The target is small ribosomal subunit protein bS20 from Thermotogota.

Target sequence: MAKSKSTIKRAEQALRKRRVNRSYKTRMKKAIKKVILAAKSGESDEELSEMVREAQALIDKAASKGVIHKNQAARRKSRLVKAVKVINSEA

Starting nanobody (VHH), numbered sequentially along the chain: QVQLVESGGGLVRTGGSLRLSCAASGSTEDIFPMKWYRQAPGLQREWIATIFWSGRTEYASSVEGRFTGSRENEETVYLYLNNLEPEDTAVYYCEVRLIGEKESYWGQGTQVTVSS

Computed backbone of the complex, before any changes:
């Protein structure tokens, strides 16, 4: 029995969704890395605040897409703020 | 070192639309959000849009509602120009700054000319 068109269509949609979800996780991780780099580089508090806001938005988006659990999102957001504060205090 | 190349400019009639693109290359790993500026003849360069990492966009009041920014990936952004007016005639530039650097990188610009 040949696979139905609806079965093939569902398989293709699932693959596209997985690729999109992986992209959200990657964007989140890269944004977090950039915020840490900016803090270590001595960027202004105004720039760091905006960058933290953007990284937190990507963390929340990853959670809303189910790419990470909400508990992981909360932990990552809290750790990001603490890491930036620690880096600034070491200056 | 970062290189920026804008494209998509041209001549359009009032009410027309264009899509501008900006491609960054080189050391693009650690860049701030990319921005769009424009410069009309005899005027100062004007910020018009910022395309943030999250996909959030901000616009100058002069273009809000008519222009839409989007991100294809970390190195390529678009600016959709809709309902163009003669006052939108300018060279359009994209700009980016590397984290830890003080100076911005600019593209060569792409000319947009809106005729009545």
């Amino acid at each position: 029995m040949a696979k139905s068109k609806s079965t093939i269509k569902r398989a293709e949609q699932a693959l596209r969704k997985r690729r999109v979800n992986r992209s959200y996780k990657t964007r989140m991780k890269k944004a977090i890395k950039k915020v840490i780099l900016a803090a270590k580089s001595g960027e202004s508090d105004e720039e760091l605040s905006e960058m933290v806001r953007e990284a937190q938005a990507l963390i929340d988006k990853a959670a809303s897409k189910g790419v990470i659990h909400k508990n992981q999102a909360a932990r990552r957001k809290s750790r990001l703020v603490k890491a930036v504060k620690v880096i600034n205090s070491e200056a | 070192q970062v290189q920026l190349v804008e494209s998509g400019g041209g001549l359009v009639r009032t009410g027309g639309s264009l899509r501008l693109s900006c491609a960054a290359s080189g050391s693009t790993e650690d860049i701030f959000p990319m921005k769009w500026y424009r410069q009309a003849p005899g005027l100062q360069r004007e910020w018009i849009a910022t395309i943030f990492w999250s996909g959030r966009t901000e616009y100058a009041s002069s273009v809000e509602g008519r222009f839409t920014g989007s991100r294809e990936n970390e190195e390529t952004v678009y600016l959709y120009l809709n309902n163009l007016e003669p006052e939108d005639t300018a060279v359009y530039y994209c700009e980016v700054r590397l984290i830890g650097e003080k100076e911005s990188y600019w593209g060569q610009g792409t000319q947009v000319t809106v005729s009545s």

All structures and effects described here are unverified predictions from a structural model, not measurements.

The first mutant is I31G, in CDR1, where the isoleucine only grazes target K34. Compared with the reference (the best design so far, here the starting one), it is predicted to be strongly deleterious. The model cannot place the mutant reliably on the target. So slight a contact does not explain the loss, and the edit is dropped.

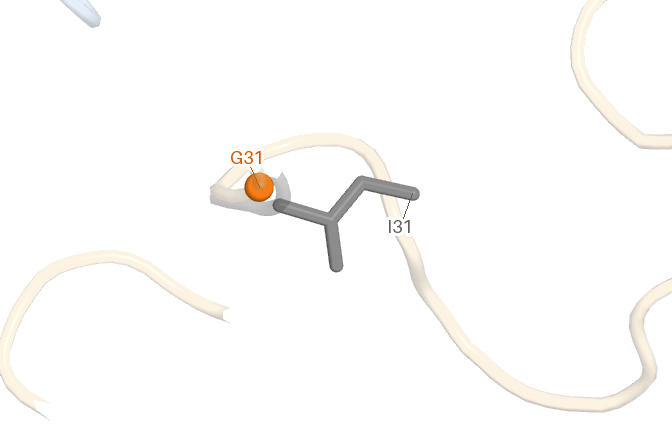
Close-up of I31G, with no target residue near enough to draw; close-ups show the old side chain in gray, the new one in orange and target residues in blue. Here and below, any dashes link polar atoms that lie close in one sampled model; some don't hold up in repeat predictions, and the text doesn't count them.

F32V/F52W edits two aromatic residues. F32, in CDR1, lies against target E43, E47 and M51, and F52, in CDR2, against target E50 and E54. The calculation strongly disfavors the pair and finds no dependable binding mode. Valine may be too short for its site or tryptophan too bulky for its own, but this mutant cannot tell the two apart.

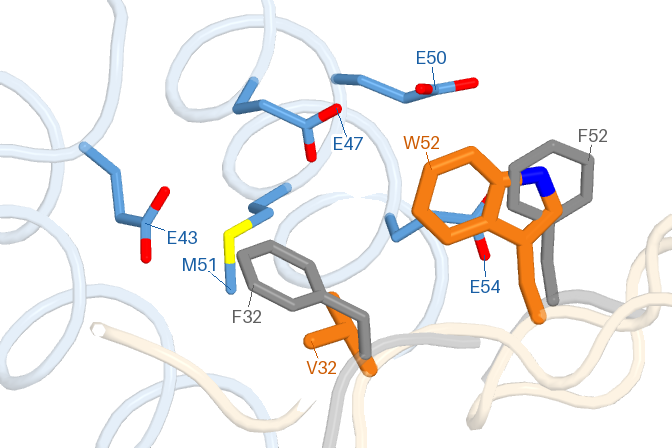
F32V/F52W laid onto the reference pose, with target E43, E47, E50, M51 and E54.

F32G, on its own, removes the ring that meets target E43, E47 and M51. Predicted affinity is much lower, and the position of the nanobody becomes uncertain. Position 32 probably needs a side chain that reaches this patch, and glycine may also loosen the loop.

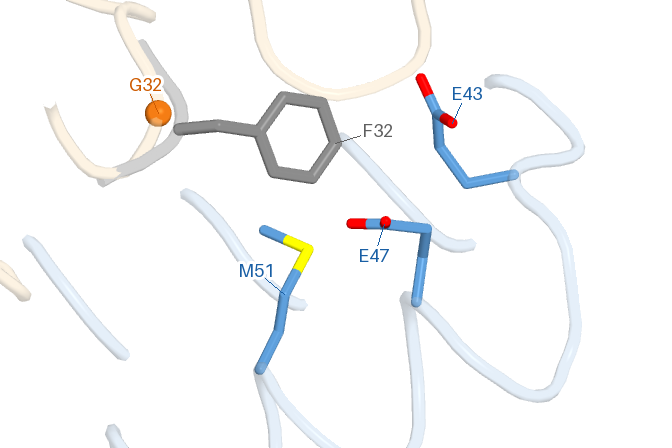
F32G laid onto the reference pose, with target E43, E47 and M51.

F32N/R56T puts a small polar residue at the same site and also replaces R56 in CDR2. That arginine forms a salt bridge with target E54 but sits near the like charge of target R53. The mutant is expected to hurt badly, and no trustworthy complex emerges. Asparagine may fall short of the patch that F32 covers, although the second edit could contribute.

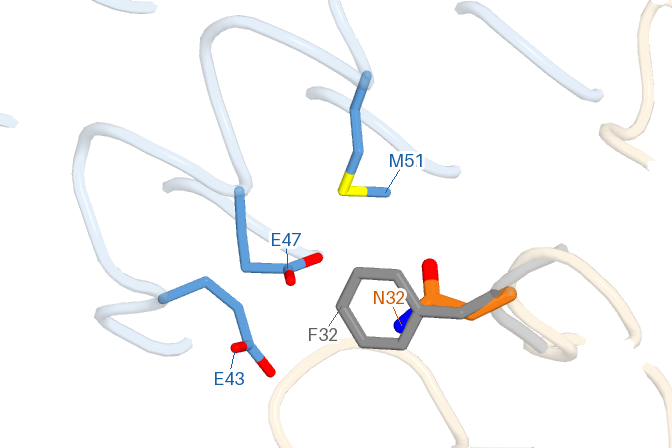
F32N, from F32N/R56T, laid onto the reference pose, with target E43, E47 and M51.

F32I/W53I swaps two rings for isoleucine: F32, against target E43, E47 and M51, and W53 of CDR2, against target A31, K34 and M51. This is predicted to weaken binding greatly, and the model fails to settle on a placement. Both sites stay hydrophobic, so lost reach or shape is a plausible cause, at either position or both.

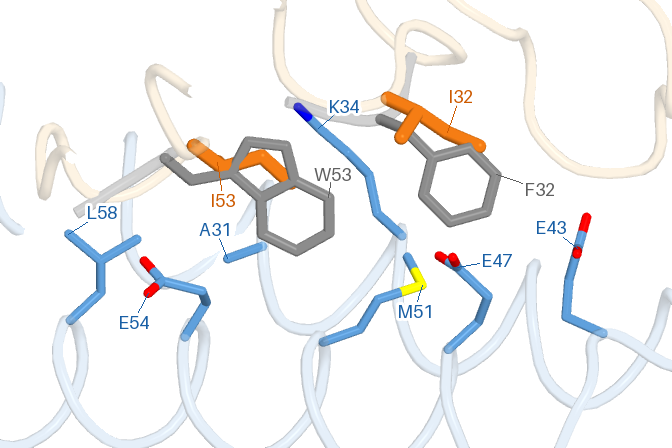
F32I/W53I laid onto the reference pose, with target A31, K34, E43, E47, M51, E54 and L58.

In F32K/R56N, lysine replaces the ring beside target E43, E47 and M51, and asparagine replaces the arginine near target E54 and R53. The pair is predicted to be beneficial and becomes the reference. K32 forms salt bridges with target E43 and E47 while still touching M51. N56 barely reaches target E54, giving up both the salt bridge and the repulsion. The backbone of binder I31 gains a hydrogen bond to target K34, while binder R97 loses its bridge to target E43 and binder I99 its contact with target M51. Lysine seems well suited here, with a charged tip for the glutamates and an aliphatic stem for the methionine, but this mutant alone cannot assign the credit.

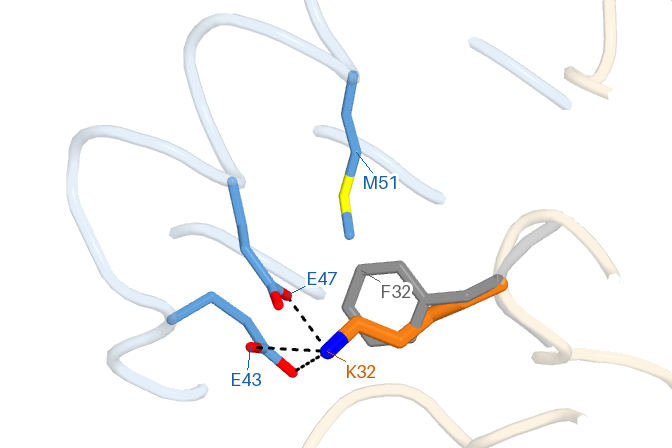
F32K, from F32K/R56N, with target E43, E47 and M51.

F52Y/S54T makes two conservative edits in CDR2. F52 rests on target E50 and E54. S54 hydrogen-bonds to target E54 through both side chain and backbone, bonds to target K61 through its backbone, and touches target L58. Predicted affinity is far lower than for the reference. Y52 keeps the ring's contacts and adds a hydrogen bond to target E50, and the backbone of binder W53 gains one to target E54. T54 retains the bonds to E54 but loses the one to K61. Its extra methyl group may crowd a close fit against the helix, though the edits are not separated here.

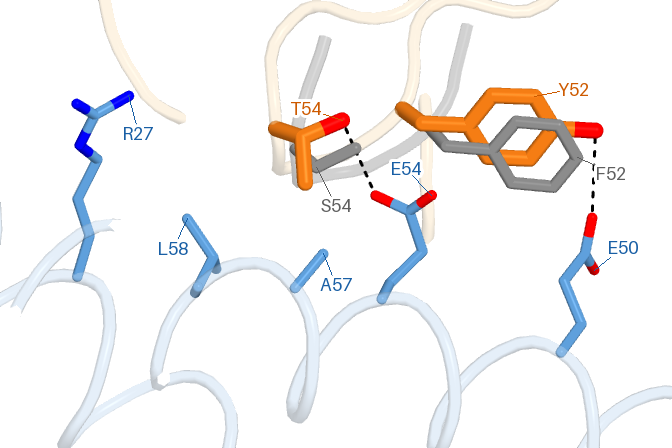
F52Y/S54T with target R27, E50, E54, A57 and L58.

F52Y/L98R combines the same tyrosine, in place of the ring on target E50 and E54, with an edit to L98 in CDR3, which is only marginally in contact with target E43. The result is predicted to be neutral, and the reference stays. Y52 again bonds to target E50, R98 forms no salt bridge with target E43, and binder D30 loses contact with target L37. Unless R98 is masking a cost, tyrosine is tolerated at 52, which points to S54T as the problem in the previous mutant.

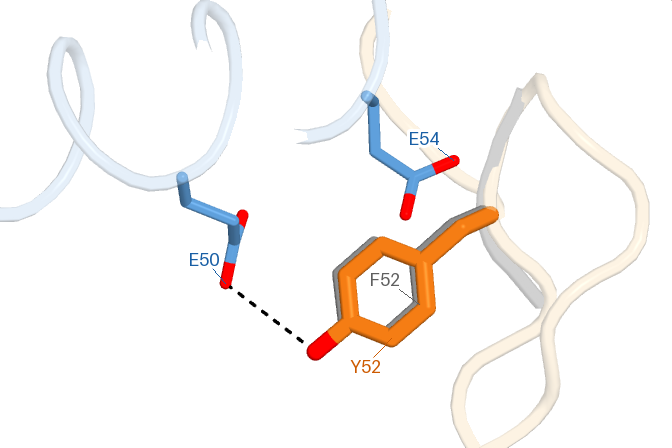
F52Y, from F52Y/L98R, with target E50 and E54.

S54M replaces only the serine that bonds to target E54 and K61 and touches L58. The calculation disfavors it by a wide margin. Methionine lies along target A57, L58 and K61 but makes none of the serine's hydrogen bonds. Binder W53 gains contact with target E54, and framework E74 loses a salt bridge with target K34. Added hydrophobic contact apparently cannot make up for the lost polar anchor.

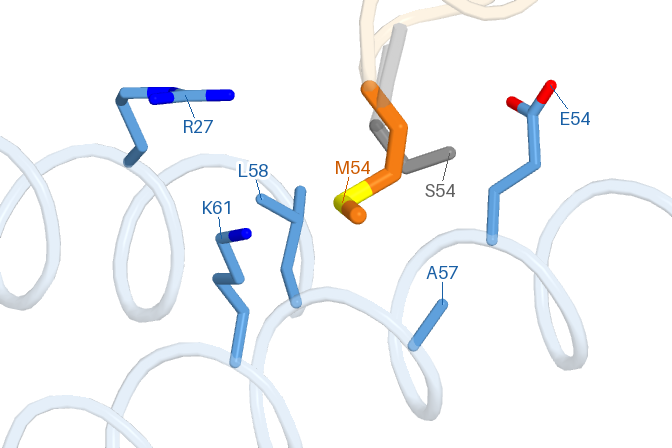
S54M with target R27, E54, A57, L58 and K61.

F52G strips away the ring that sits on target E50 and E54. The edit is predicted to strengthen binding and is carried forward, making F32K/F52G/R56N the reference. G52 itself hardly meets target E54, but the neighboring W53 now rests against that glutamate and hydrogen-bonds to it through the backbone. The bridge from binder E74 to target K34 is lost. A nonpolar ring is an indifferent partner for acidic residues, and removing it may let CDR2 settle more comfortably on the helix.

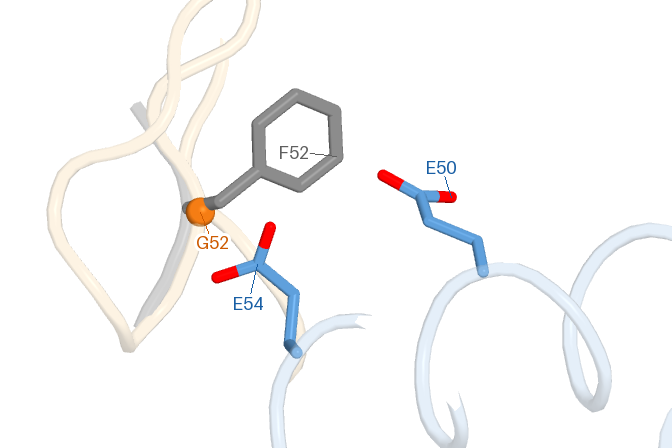
F52G with target E50 and E54.

W53R/G100T edits CDR2 and CDR3 together. W53 now contacts target A31, K34, M51 and E54, with backbone hydrogen bonds to target R27 and E54, and the backbone of G100 bonds to target E43. A large loss of affinity is predicted, with no reliable arrangement of the complex. Arginine would bring positive charge near target R27 and K34 in place of a broad ring, and threonine could restrict the backbone at 100. Either might be responsible.

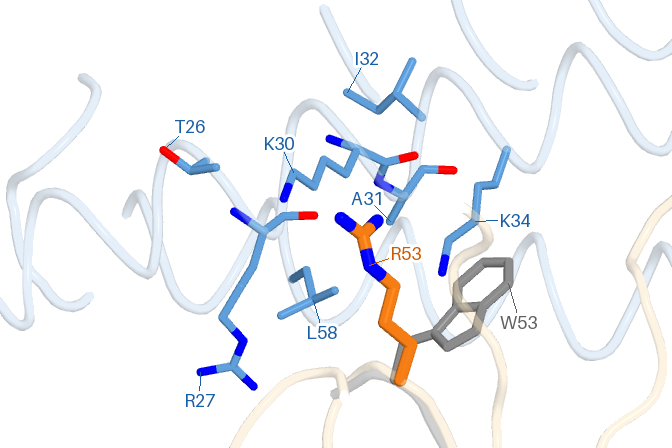
W53R, from W53R/G100T, laid onto the reference pose, with target T26, R27, K30, A31, I32, K34 and L58.

K32G/I99V shortens two side chains. K32 bridges to target E43 and E47 and touches M51, while I99, in CDR3, sits against target K34, L37 and A38. The mutant is predicted to be highly deleterious, and its placement is unresolved. Since glycine at 32 is costly on its own in the starting design, losing the lysine is the likelier cause, although valine may add to it.

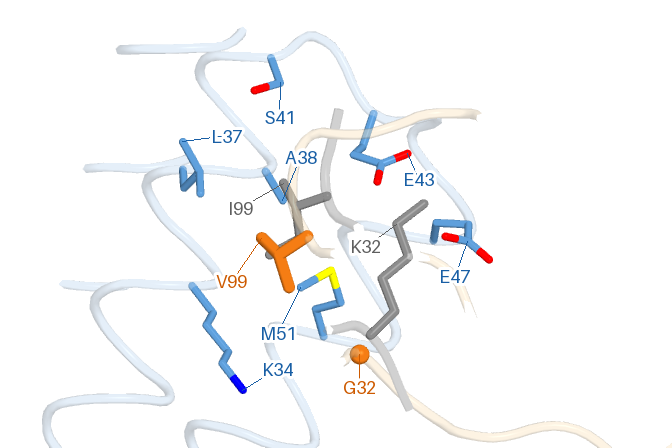
K32G/I99V with target K34, L37, A38, S41, E43, E47 and M51.

I31G is now made in the current reference, where I31 hydrogen-bonds to target K34 through its backbone. Predicted affinity is essentially unchanged, and the edit is not kept. Glycine preserves the bond, which needs no side chain. Binder I99 regains contact with target M51, and binder E58 comes near the like charge of target E50. The contrast with the first mutant suggests that an edit's effect depends on its background, perhaps because this interface is better anchored elsewhere.

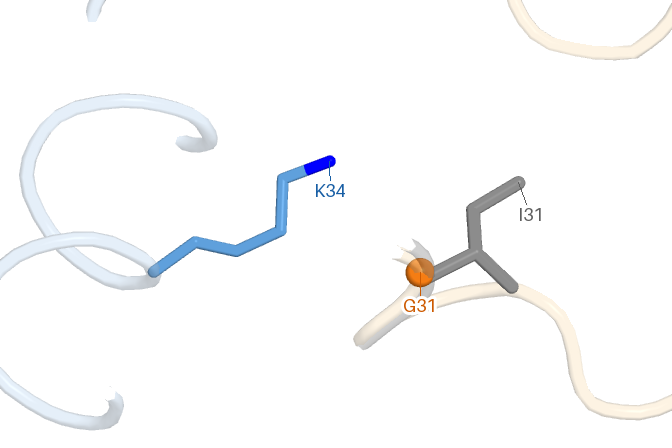
I31G with target K34.

G52V/S54A adds a side chain at 52, where glycine scarcely reaches target E54, and removes the hydroxyl from S54, the residue bonded to target E54 and K61. The pair is expected to hurt substantially. V52 presses on target E54, while A54 makes no hydrogen bonds and only brushes target A57. The nanobody appears to shift: its P33 meets target M51, its T50 touches target E50, and its K35 forms a salt bridge with that glutamate. Meanwhile binder W53 leaves target A31 and K34, and binder D30 leaves target L37. The new contacts seem a poor trade for the old, though neither edit can be singled out.

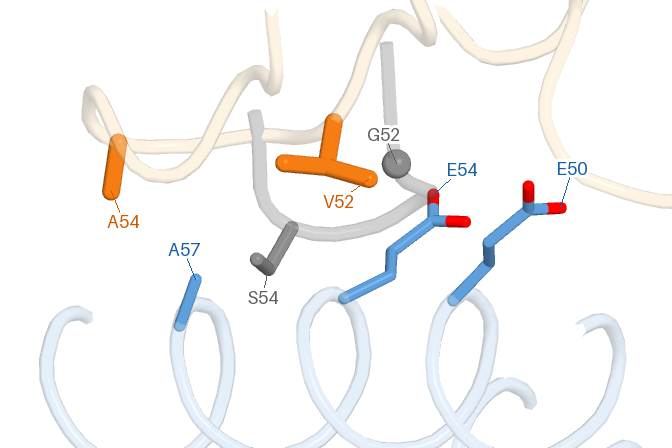
G52V/S54A, with the reference binder laid onto the new pose, and target E50, E54 and A57.

S104T changes a CDR3 residue that has no persistent contact with the target. The calculation neither favors nor disfavors it, so the reference stands. T104 also stays clear of the target, which probably explains the indifference. Contacts appear between binder P33 and target E50 and between binder I99 and target M51, without evident benefit.

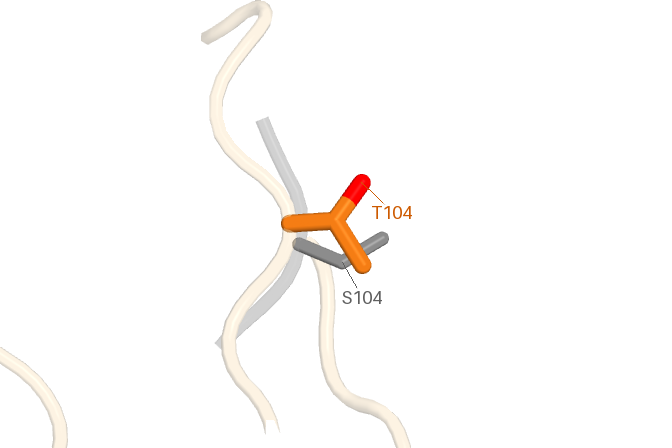
S104T, with no target residue near enough to draw.

R97K/L98D alters adjacent CDR3 residues. R97 forms a salt bridge with target E47, and L98 lies at the edge of contact with target E43. The mutant is predicted to weaken binding severely, and the model offers no credible docking. Aspartate would add negative charge beside an acidic patch, and lysine may not reproduce the reach of arginine, but their effects cannot be separated.

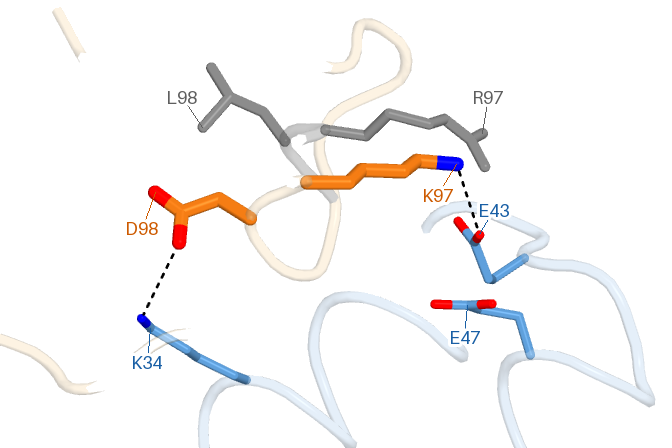
R97K/L98D with target K34, E43 and E47.

K32F restores the original phenylalanine in place of the lysine that bridges to target E43 and E47 and touches M51. Predicted affinity is lower, though the drop is moderate. The ring contacts the same residues without the salt bridges. Binder R97 recovers its bridge to target E43 and binder I99 its contact with target M51, while the bond from binder I31 to target K34 disappears. This single edit shows that the calculation prefers lysine in this background, probably because it supplies complementary charge as well as reach.

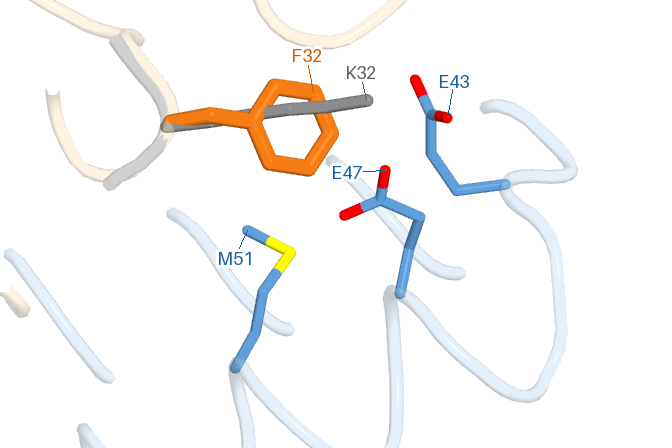
K32F with target E43, E47 and M51.

K32F/G52E repeats that replacement of the lysine at target E43, E47 and M51, and puts glutamate at 52, where glycine makes only faint contact with target E54. The calculation strongly disfavors the mutant and leaves its binding mode undetermined. The loss exceeds that of K32F alone, so G52E likely adds a cost, plausibly through repulsion from target E50 and E54.

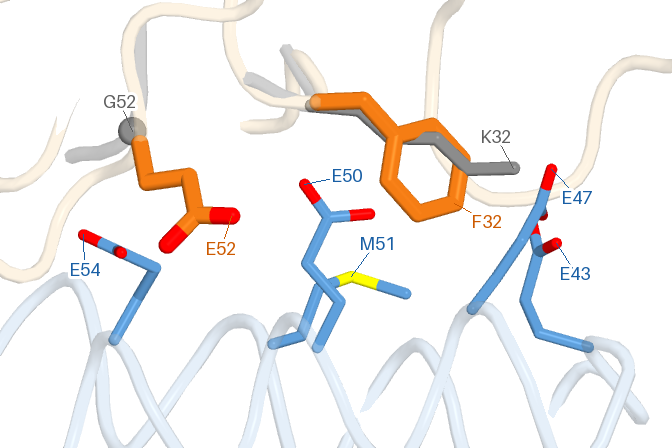
K32F/G52E laid onto the reference pose, with target E43, E47, E50, M51 and E54.

S54N/I99V replaces the serine that bonds to target E54 and K61 and trims the isoleucine that meets target K34, L37 and A38. It is predicted to be markedly deleterious. V99 keeps the isoleucine's partners. N54 touches target A57 and L58 and retains the backbone bond to E54, but loses the side-chain bond to E54 and the backbone bond to K61. Binder K32 also fits less closely against target E43. The lost bonds make S54N the stronger suspect, although neither edit is tested alone.

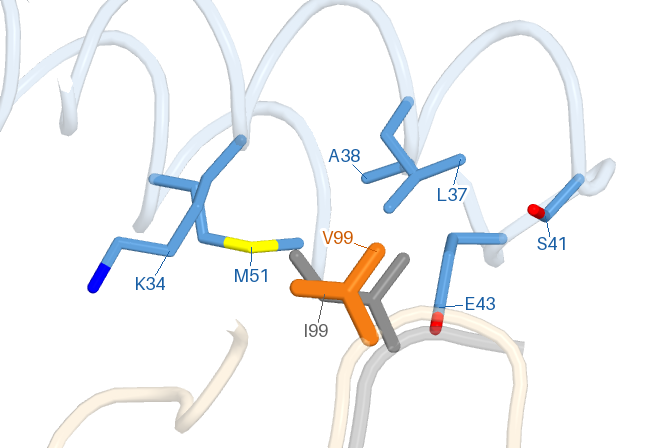
I99V, from S54N/I99V, with target K34, L37, A38, S41, E43 and M51.

The best design overall is F32K/F52G/R56N. Its predicted affinity is much higher than that of the starting nanobody, and its interface is modelled with confidence.

Final sequence: QVQLVESGGGLVRTGGSLRLSCAASGSTEDIKPMKWYRQAPGLQREWIATIGWSGNTEYASSVEGRFTGSRENEETVYLYLNNLEPEDTAVYYCEVRLIGEKESYWGQGTQVTVSS

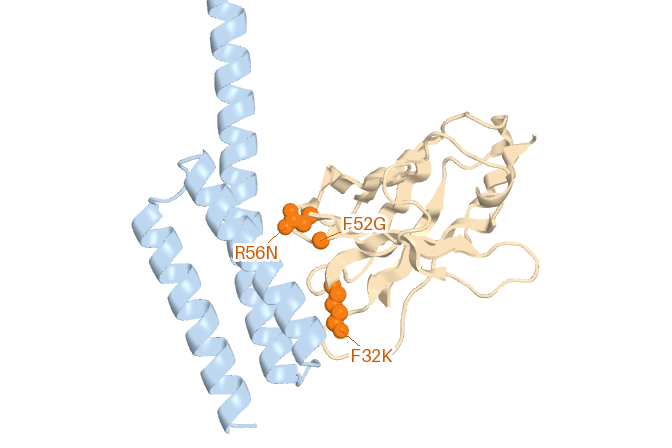
The whole final complex, with the target in pale blue, the binder in pale orange and the side chains that differ from the start as orange spheres.

On this largely helical surface, the predictions favor positive charge facing target E43 and E47. Binder position 32 does best with lysine, which pairs with both glutamates and also reaches target M51. Phenylalanine is second best, and every mutant with a shorter residue there is strongly disfavored. Binder R97 adds a salt bridge to target E47, and the backbone of G100 bonds to target E43.

In CDR2, the predictions favor glycine at 52, tryptophan at 53 and serine at 54. W53 spans target A31, K34, M51 and E54, while the small, polar S54 bonds to target E54 and K61. Every mutant that replaces either is strongly disfavored, though only S54M is a single edit. N56 is carried along without evidence of its own benefit. Binder I99 provides hydrophobic contact with target K34, L37 and A38. The interface is completed by binder D30 against target L37, the backbone of I31 bonded to target K34, and framework E74 paired with target K30.

The calculations argue against shortening position 32, replacing S54 even conservatively, or placing acidic residues near the target's glutamates, as at 52 and probably 98. Threonine at 104 makes no predicted difference, and glycine at 31 is tolerated only in the improved background. Extra contacts alone do not raise predicted affinity, and are not expected to help when they come at the cost of these anchors.